# A nanobody against a helical face of pyridoxamine 5-phosphate oxidase

The starting design is a 125-residue nanobody that sits with its three CDR loops against a helical surface of pyridoxamine 5-phosphate oxidase from Vibrionaceae, or possibly one domain of that protein.

Target sequence: MNHNLALLPPDEKQKIELDKQASFSVWQVKNALADKSILTHQAKEITDENERAHFIECVEKYSKMMGL

Starting nanobody: DVQLVESGGGLVQPGGSLRLSCAASGFTLDNYAMGWFRQAPGKEREFIGAIYLIVGLAYYADSEQGRFTISRDNSKNTLYLQMNSLRPEDTAVYYCAKSESTLGNNRREENYDYWGQGTLVTVSS

Predicted complex (target, then binder):
């Protein structure tokens, strides 16, 4: 199995980046370092529908995990 | 138990406005998506628009751009559909729906798990 992210298909690499973005942003909101509106703004800036849905799904996942 | 109850339908003149409400119980307006659909007599149920609840981002059917606005009031656990510039072809039973997933976009009625019973909107002179 290849564990190097650079060798992943581009769409899989983007999903990982969106997951990381969602995790960090939810963490910021949970810790009152950012307003909840950053999640809306970030989702709005994602123009690809599949990428946007994935980002939102990750926001839902991390919000549940962090008790937000 | 999840329950959705639409209200606010009625008779309105062409060019008029109407705000529909969808009172939700059994869940909070914070996860996945809610949508609005309508069904005119003799037609299939038609997607109007949806909102991703956690981020508050709404999107609409291309045919309804600019006339309809989805909003919510979490303190009342209620979703709204503001309809402006109404036309006779908007006459239909309007339904709200709730999904338990965020897969792609939620334009398809098959992606919705809970439905209200509908509220009738009649646009007529």
């Amino acid at each position: 199995m290849n564990h190097n992210l650079a060798l992943l298909p581009p769409d899989e690499k983007q999903k990982i980046e969106l997951d990381k973005q969602a995790s960090f942003s939810v963490w910021q909101v949970k810790n009152a370092l950012a307003d909840k509106s950053i999640l809306t703004h970030q989702a709005k800036e994602i123009t690809d529908e599949n990428e946007r849905a994935h980002f939102i799904e990750c926001v839902e996942k991390y919000s549940k995990m962090m008790g937000l | 138990d999840v329950q959705l109850v639409e209200s606010g339908g009625g008779l309105v003149q062409p060019g008029g406005s109407l705000r529909l409400s969808c009172a939700a119980s059994g869940f909070t307006l914070d996860n996945y998506a809610m949508g609005w659909f309508r069904q005119a007599p003799g037609k299939e149920r038609e997607f109007i628009g949806a909102i991703y609840l956690i981020v508050g981002l709404a999107y609409y059917a291309d045919s309804e751009q600019g006339r309809f606005t989805i909003s919510r009031d979490n303190s009342k656990n209620t979703l709204y559909l503001q309809m402006n510039s109404l036309r006779p072809e908007d006459t239909a039973v309007y339904y709200c729906a709730k999904s338990e997933s965020t897969l792609g976009n939620n334009r398809r009625e098959e992606n919705y798990d809970y439905w209200g019973q509908g509220t009738l909107v009649t646009v007529s002179s």

Numbering is sequential along each chain and follows no antibody scheme. All structures and binding effects here are model predictions, not experimental findings.

CDR2 supplies most of the packing. Its Tyr52 rests on target Ile56, Ile54 on target Val59 and Glu60, and Leu57 on target Ala43, Lys44 and Arg52. Its Val55 lies against target Leu39 and Ile56 and makes a backbone hydrogen bond to target Thr40. The other loops converge on target Glu60, which hydrogen-bonds to the backbone of Tyr32 in CDR1 and to Thr102 in CDR3.

## CDR2 and its neighbouring loops

Trial 1 changes binder Ile54 to Lys and Gly104 to Lys. The isoleucine covers target Val59 and Glu60, while the glycine grazes target Asn50 and Ala53. Swapping in both lysines is predicted to leave a weaker binder. No reliable pose emerges, so neither edit can be singled out.

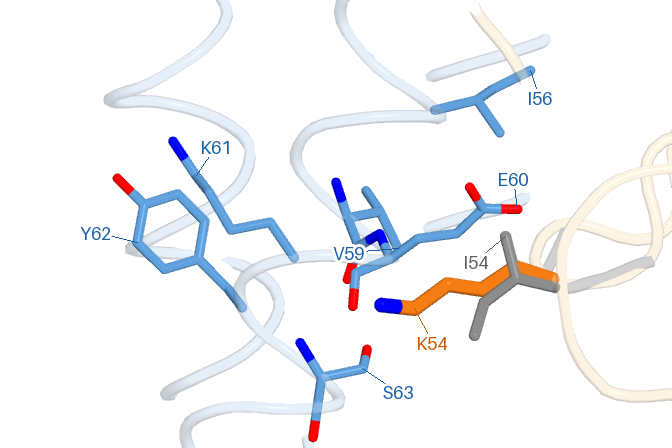
Ile54 to Lys, laid onto the earlier pose near target Val59, Glu60 and Ser63, with the old side chain gray, the new one orange and target residues blue. These views use one predicted model apiece and draw its polar contacts as dashes; the text follows the consensus of the predictions, so the two can differ.

Trial 2 pairs binder Tyr52 to Ile with Gly104 to Ser, altering the ring on target Ile56 and the glycine beside target Asn50. The variant is expected to fall short of the incumbent, still the starting design. Its placement is uncertain. A shorter, branched side chain may fail to reach target Ile56, though the second edit confounds that reading.

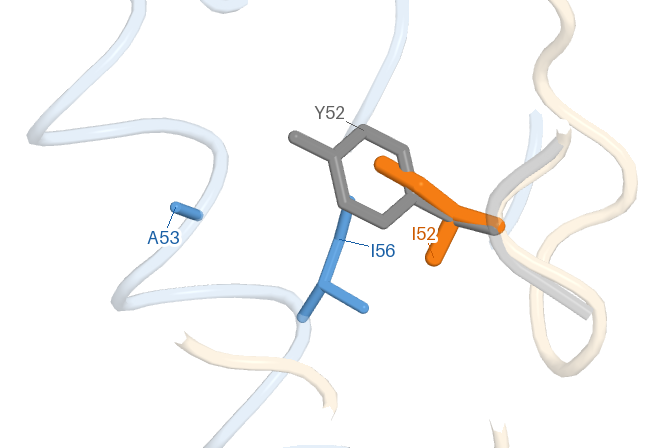
Tyr52 to Ile, overlaid on the earlier pose beside target Ala53 and Ile56.

Trial 3 makes one edit, binder Ile54 to Gly, removing the side chain that meets target Val59 and Glu60. Introducing glycine lowers the predicted affinity, and the model finds no convincing arrangement. This position probably needs a side chain to pack against the helix, and glycine may also loosen the loop.

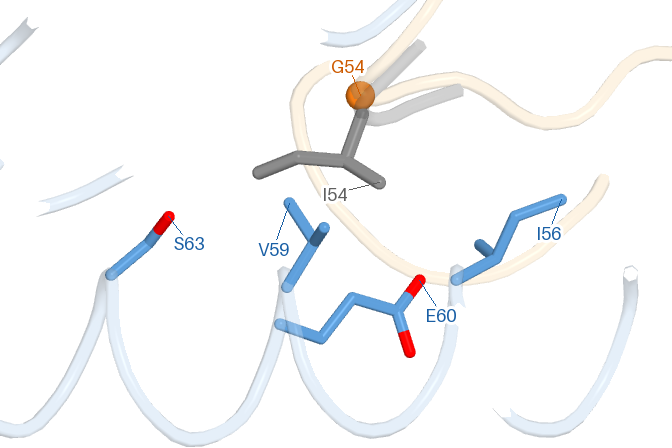
Ile54 to Gly, placed on the earlier pose with target Ile56, Val59, Glu60 and Ser63.

Trial 4 takes binder Ile54 to Gln and Val55 to Ile, neighbours that together cover target Leu39, Ile56, Val59 and Glu60. The computed verdict is that the pair destabilizes binding. There is no dependable pose to inspect. Glutamine may pack less well here, or the added carbon of isoleucine may crowd the valine's niche.

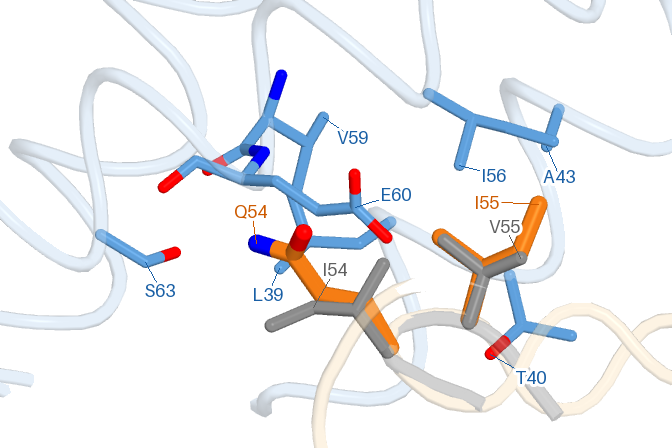
Ile54 to Gln and Val55 to Ile, overlaid on the earlier pose among target Leu39, Thr40, Ile56, Val59 and Glu60.

## Around target Glu60

Trial 5 examines binder Asn31 to Leu, Tyr32 to Lys and Tyr52 to Asn. Asn31 only brushes target Glu60, Tyr32 packs and bonds to it, and Tyr52 leans on target Ile56. Modelled binding is diminished, and the nanobody has no settled position. Removing two contacting rings at once is a plausible cause.

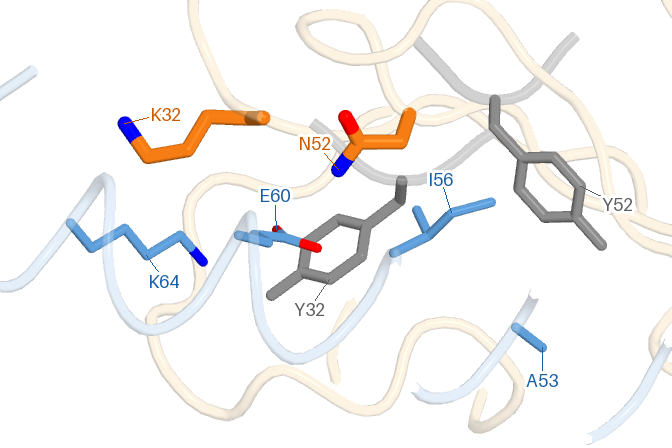
Tyr52 to Asn and Tyr32 to Lys, with target Ala53, Ile56, Glu60 and Lys64.

Trial 6 combines binder Asn31 to Tyr with Ile54 to Lys, replacing a glancing contact with target Glu60 and the packing on target Val59 and Glu60. Swapping these in is predicted to give a stronger binder, and both edits are carried forward.

Tyr31 spreads over target Glu60, Ser63 and Lys64 and hydrogen-bonds to the backbone of target Leu68. Lys54 lies along target Glu60 and Ser63. Since the same lysine appears in trial 1, the ring's broader coverage is the more tempting explanation, but this trial does not separate the two.

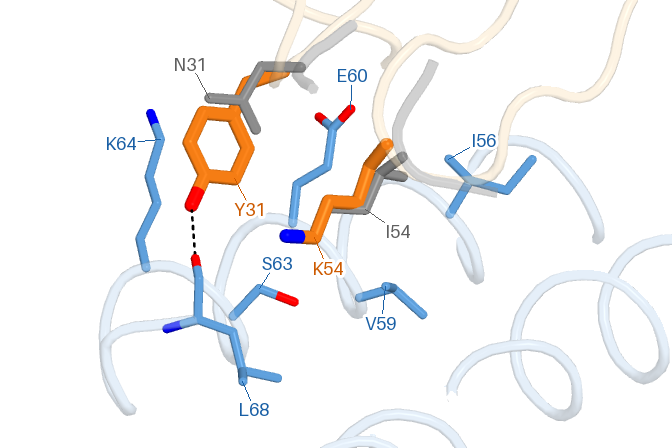
Ile54 to Lys and Asn31 to Tyr, facing target Val59, Glu60, Ser63, Lys64 and Leu68.

## CDR3 along the target helix

Trial 7 changes only binder Gly104 to Lys, at a position with no steady target contact in the new incumbent. The variant is expected to surpass the incumbent in binding by a wide margin, and it takes over.

Lys104 rests on target Ala53. Elsewhere, binder Val55 gains target Ala43, and binder Tyr59 packs and hydrogen-bonds to target Arg52, suggesting that the whole nanobody seats more closely. This design differs from the trial 1 variant only by having Tyr31 in place of Asn, so the value of the two lysines appears to depend on what CDR1 offers.

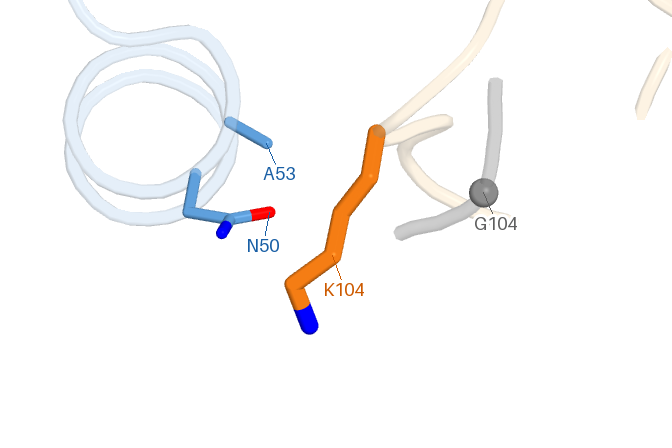
Gly104 to Lys beside target Asn50 and Ala53, with the old binder laid onto the new pose.

Trial 8 changes binder Leu103, which just reaches target Ala53, to Tyr. Introducing the ring decreases the computed affinity. Tyr103 finds no lasting partner, binder Tyr59 loses its hold on target Arg52, and binder Thr102 comes off target Ile56. The leucine may help to shape CDR3 despite contributing little direct contact.

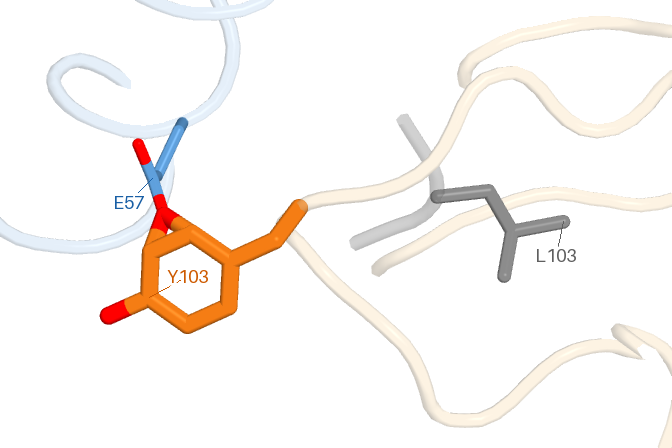
Leu103 to Tyr near target Glu57, with the old binder superposed on the new pose.

Trial 9 takes binder Ala33 to Arg, Lys54 to Gly and Thr102 to Gly. Ala33 has no regular target contact. Lys54 packs against target Glu60 and Ser63 and now bonds to the backbone of target Leu68, while Thr102 covers target Ile56 and Glu57 and bonds to Glu60. The predicted verdict is strongly destabilizing for binding, with no trustworthy pose. Stripping away two central side chains could account for this, and arginine may also be too large for the alanine's space.

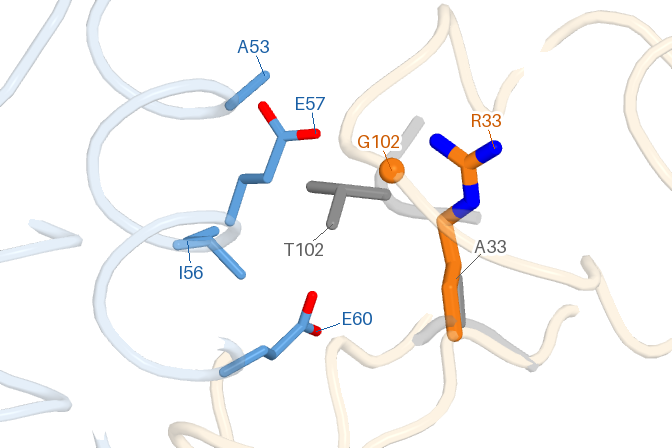
Thr102 to Gly and Ala33 to Arg, set on the earlier pose with target Ala53, Ile56, Glu57 and Glu60.

## The flanks, from target Glu49 to Leu68

Trial 10 examines binder Tyr31 to His and Tyr59 to Asp. The first ring covers target Glu60, Ser63 and Lys64, and the second holds target Arg52. Binding is diminished in the model.

His31 hydrogen-bonds to target Glu60 but lacks the broad packing, and Asp59 sits close to the like charge of target Glu49. Binder Leu57 picks up target Arg52, but Val55 leaves target Ala43 and Thr102 loses its bond to target Glu60. Charge repulsion and reduced packing may both contribute.

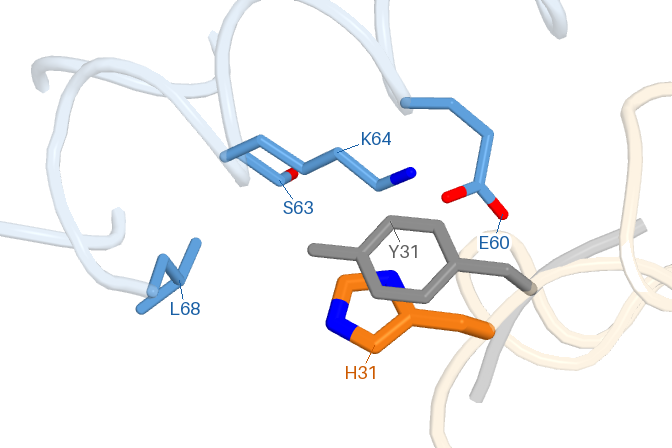
Tyr31 to His, with target Glu60, Ser63, Lys64 and Leu68.

Trial 11 changes binder Lys54 to Leu and Lys104 to Asn. The former touches target Glu60, Ser63 and Leu68, the latter target Ala53. Swapping in this pair is predicted to weaken the binder.

Leu54 packs against target Val59 and Glu60, and Asn104 packs and hydrogen-bonds to target Asn50. Meanwhile binder Tyr31 loses target Ser63, and Val55 loses target Ala43. Leucine cannot make lysine's side-chain hydrogen bond to the target backbone, a loss that may outweigh the new bond in CDR3.

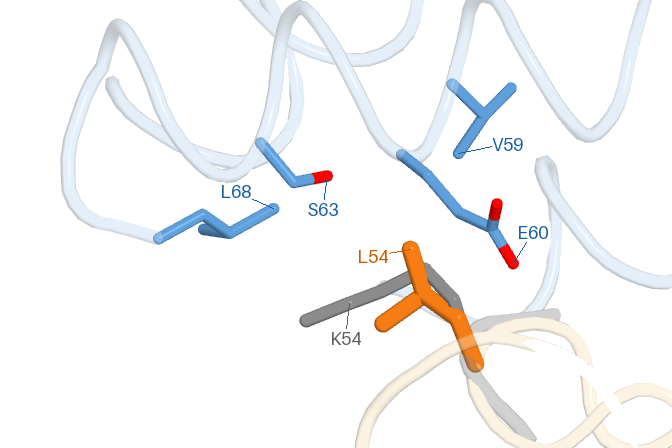
Lys54 to Leu, beside target Val59, Glu60, Ser63 and Leu68.

Trial 12 takes binder Asp30 to Ser, Tyr31 to Asn and Thr102 to Gly. Asp30 has no consistent target partner, whereas the other two engage target Glu60 and its neighbours. Introducing all three sharply decreases the predicted affinity and leaves the pose unresolved. Both variants containing Gly102 fare very poorly, which points to the threonine, although restoring Asn31 probably costs something too.

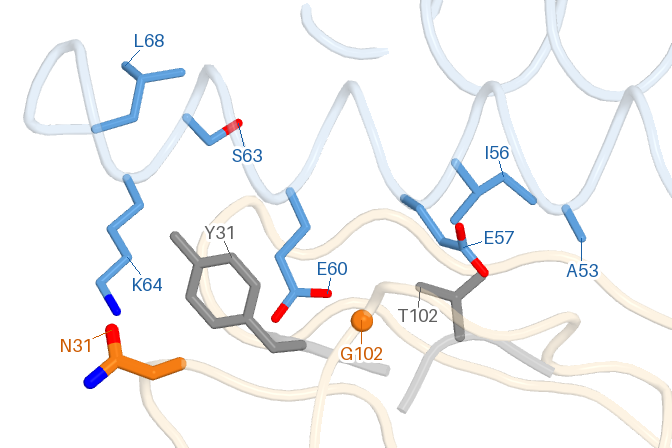
Thr102 to Gly and Tyr31 to Asn, along target Ile56, Glu57, Glu60, Ser63 and Lys64.

## CDR1 and its partners across the interface

Trial 13 changes binder Tyr31 to Trp and Leu103 to Val. The tyrosine lies over target Glu60, Ser63 and Lys64, and the leucine skims target Ala53. Given these edits, binding is expected to fall short of the incumbent's.

Trp31 covers the same residues, and Val103 makes no steady contact. Binder Tyr32 loses its backbone bond to target Glu60, Lys54 slips off that glutamate, and Val55 leaves target Ala43. The larger ring may displace its neighbours, or replacing Leu103 may again disturb the seating.

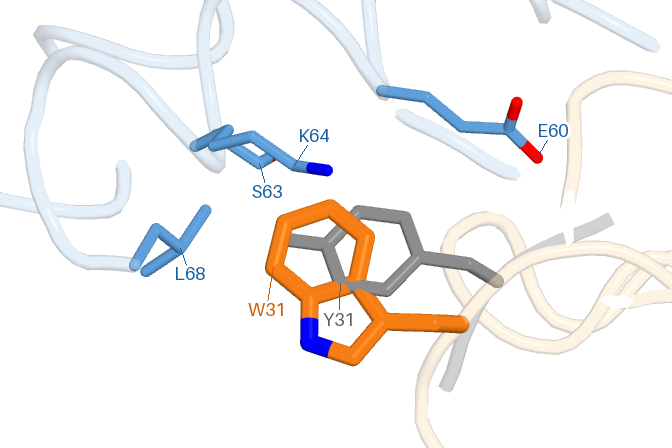
Tyr31 to Trp, against target Glu60, Ser63, Lys64 and Leu68.

Trial 14 takes binder Tyr32 to Leu and Arg107 to His. In the incumbent, Tyr32 adds a hydrogen bond with target Lys64 to its contacts with Glu60, and Arg107 forms a salt bridge with target Glu49. The computed verdict is a large destabilization of binding, without a credible pose. Leucine lacks the hydroxyl and histidine is mostly uncharged, so both ends of the interface may loosen.

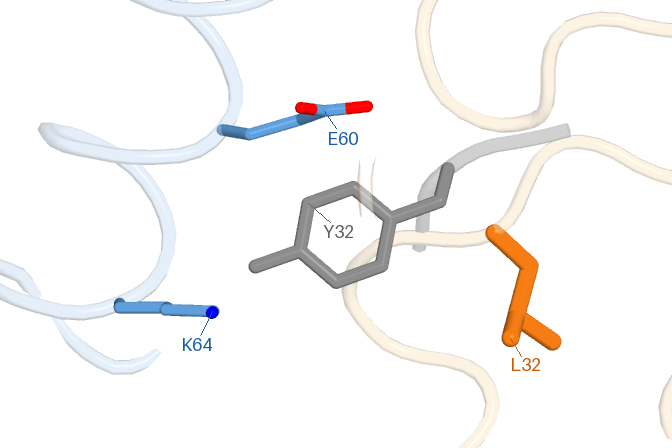
Tyr32 to Leu, overlaid on the earlier pose by target Glu60 and Lys64.

Trial 15 examines binder Tyr31 to Arg, Tyr32 to Asp and Tyr52 to Phe. The first two tyrosines engage the patch around target Glu60 and Lys64, and the third rests on target Ile56. Predicted binding is greatly diminished, and the complex cannot be placed reliably. An aspartate beside target Glu60 is a chemical suspect, but none of the edits is isolated.

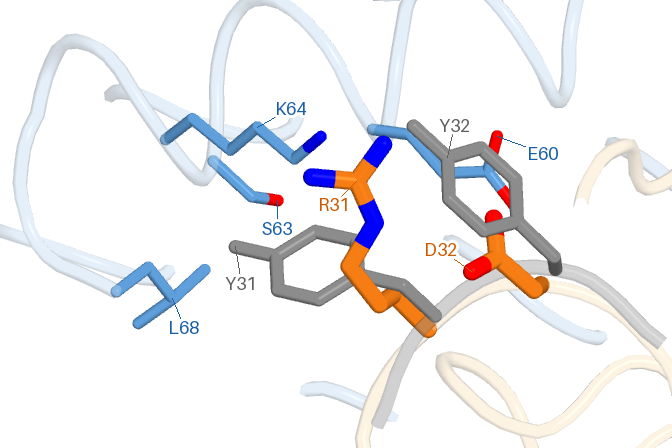
Tyr31 to Arg and Tyr32 to Asp, set on the earlier pose with target Glu60, Ser63, Lys64 and Leu68.

Trial 16 changes binder Tyr31 to Thr, Gly56 to Asp and Lys104 to Ser. Tyr31 covers target Glu60, Ser63 and Lys64, Gly56 grazes target Thr40, and Lys104 rests on target Ala53. Swapping in all three is predicted to make a stronger binder, which becomes the incumbent.

Thr31 keeps only target Glu60, and Asp56 still scarcely meets target Thr40. Ser104 packs and hydrogen-bonds to target Asn50. Binder Leu57 gains target Thr40, while Tyr32 loses its bond to target Lys64. The new contacts may compensate for the smaller CDR1 footprint. Yet Asn104 also reaches target Asn50 in trial 11, so the contacts do not fully explain the gain.

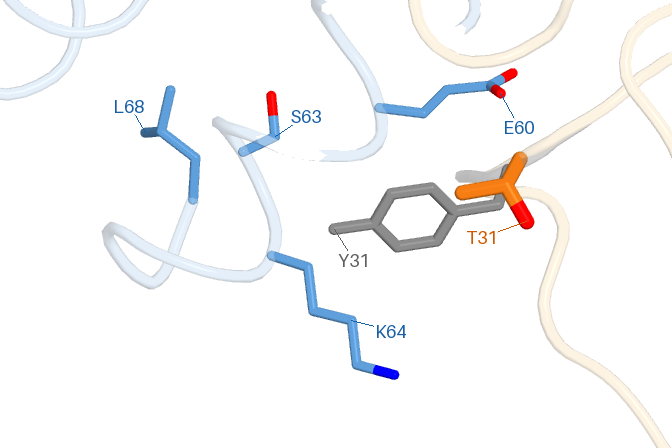
Tyr31 to Thr, with target Glu60, Ser63, Lys64 and Leu68.

## The interface as a whole

The best design is that of trial 16, predicted to bind far better than the start and modelled with a confident interface. Relative to the start it carries Asn31 to Thr, Ile54 to Lys, Gly56 to Asp and Gly104 to Ser.

Final nanobody: DVQLVESGGGLVQPGGSLRLSCAASGFTLDTYAMGWFRQAPGKEREFIGAIYLKVDLAYYADSEQGRFTISRDNSKNTLYLQMNSLRPEDTAVYYCAKSESTLSNNRREENYDYWGQGTLVTVSS

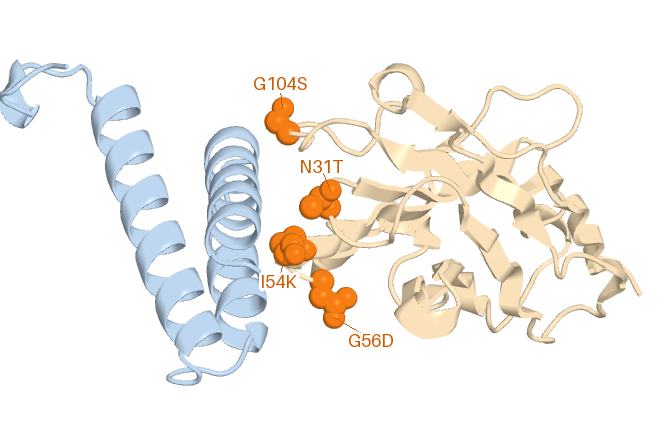
The whole final complex, with the target pale blue, the binder pale orange and side chains that differ from the start as orange spheres.

The predictions favor a hydrophobic centre with polar contacts around it. Binder Tyr52, Val55 and Leu57 provide aromatic and aliphatic cover for the patch formed by target Leu39, Ala43, Ile56 and Val59. Target Glu60 is the polar hub, hydrogen-bonded by binder Thr102 and the backbone of Tyr32, with binder residues 31 and 54 packed against it.

At binder position 54, the favored side chain is lysine, long enough to pack and still bond to the backbone of target Leu68. It succeeds alongside Tyr or Thr at binder position 31. Binder position 104 does best with a side chain that reaches the helix, either Lys on target Ala53 or, with its accompanying edits, Ser on target Asn50. Binder Tyr59 holds target Arg52 on the same flank.

The predictions disfavor glycine at binder position 54 and tyrosine at 103. With less certainty, because the edits come in groups, they also argue against glycine at 102, replacing Tyr32 or Tyr52, and placing acidic side chains beside target Glu49 or Glu60. They favor judging each edit in context, since the same pair of lysines lowers predicted binding alongside Asn31 and belongs to a much better design alongside Tyr31.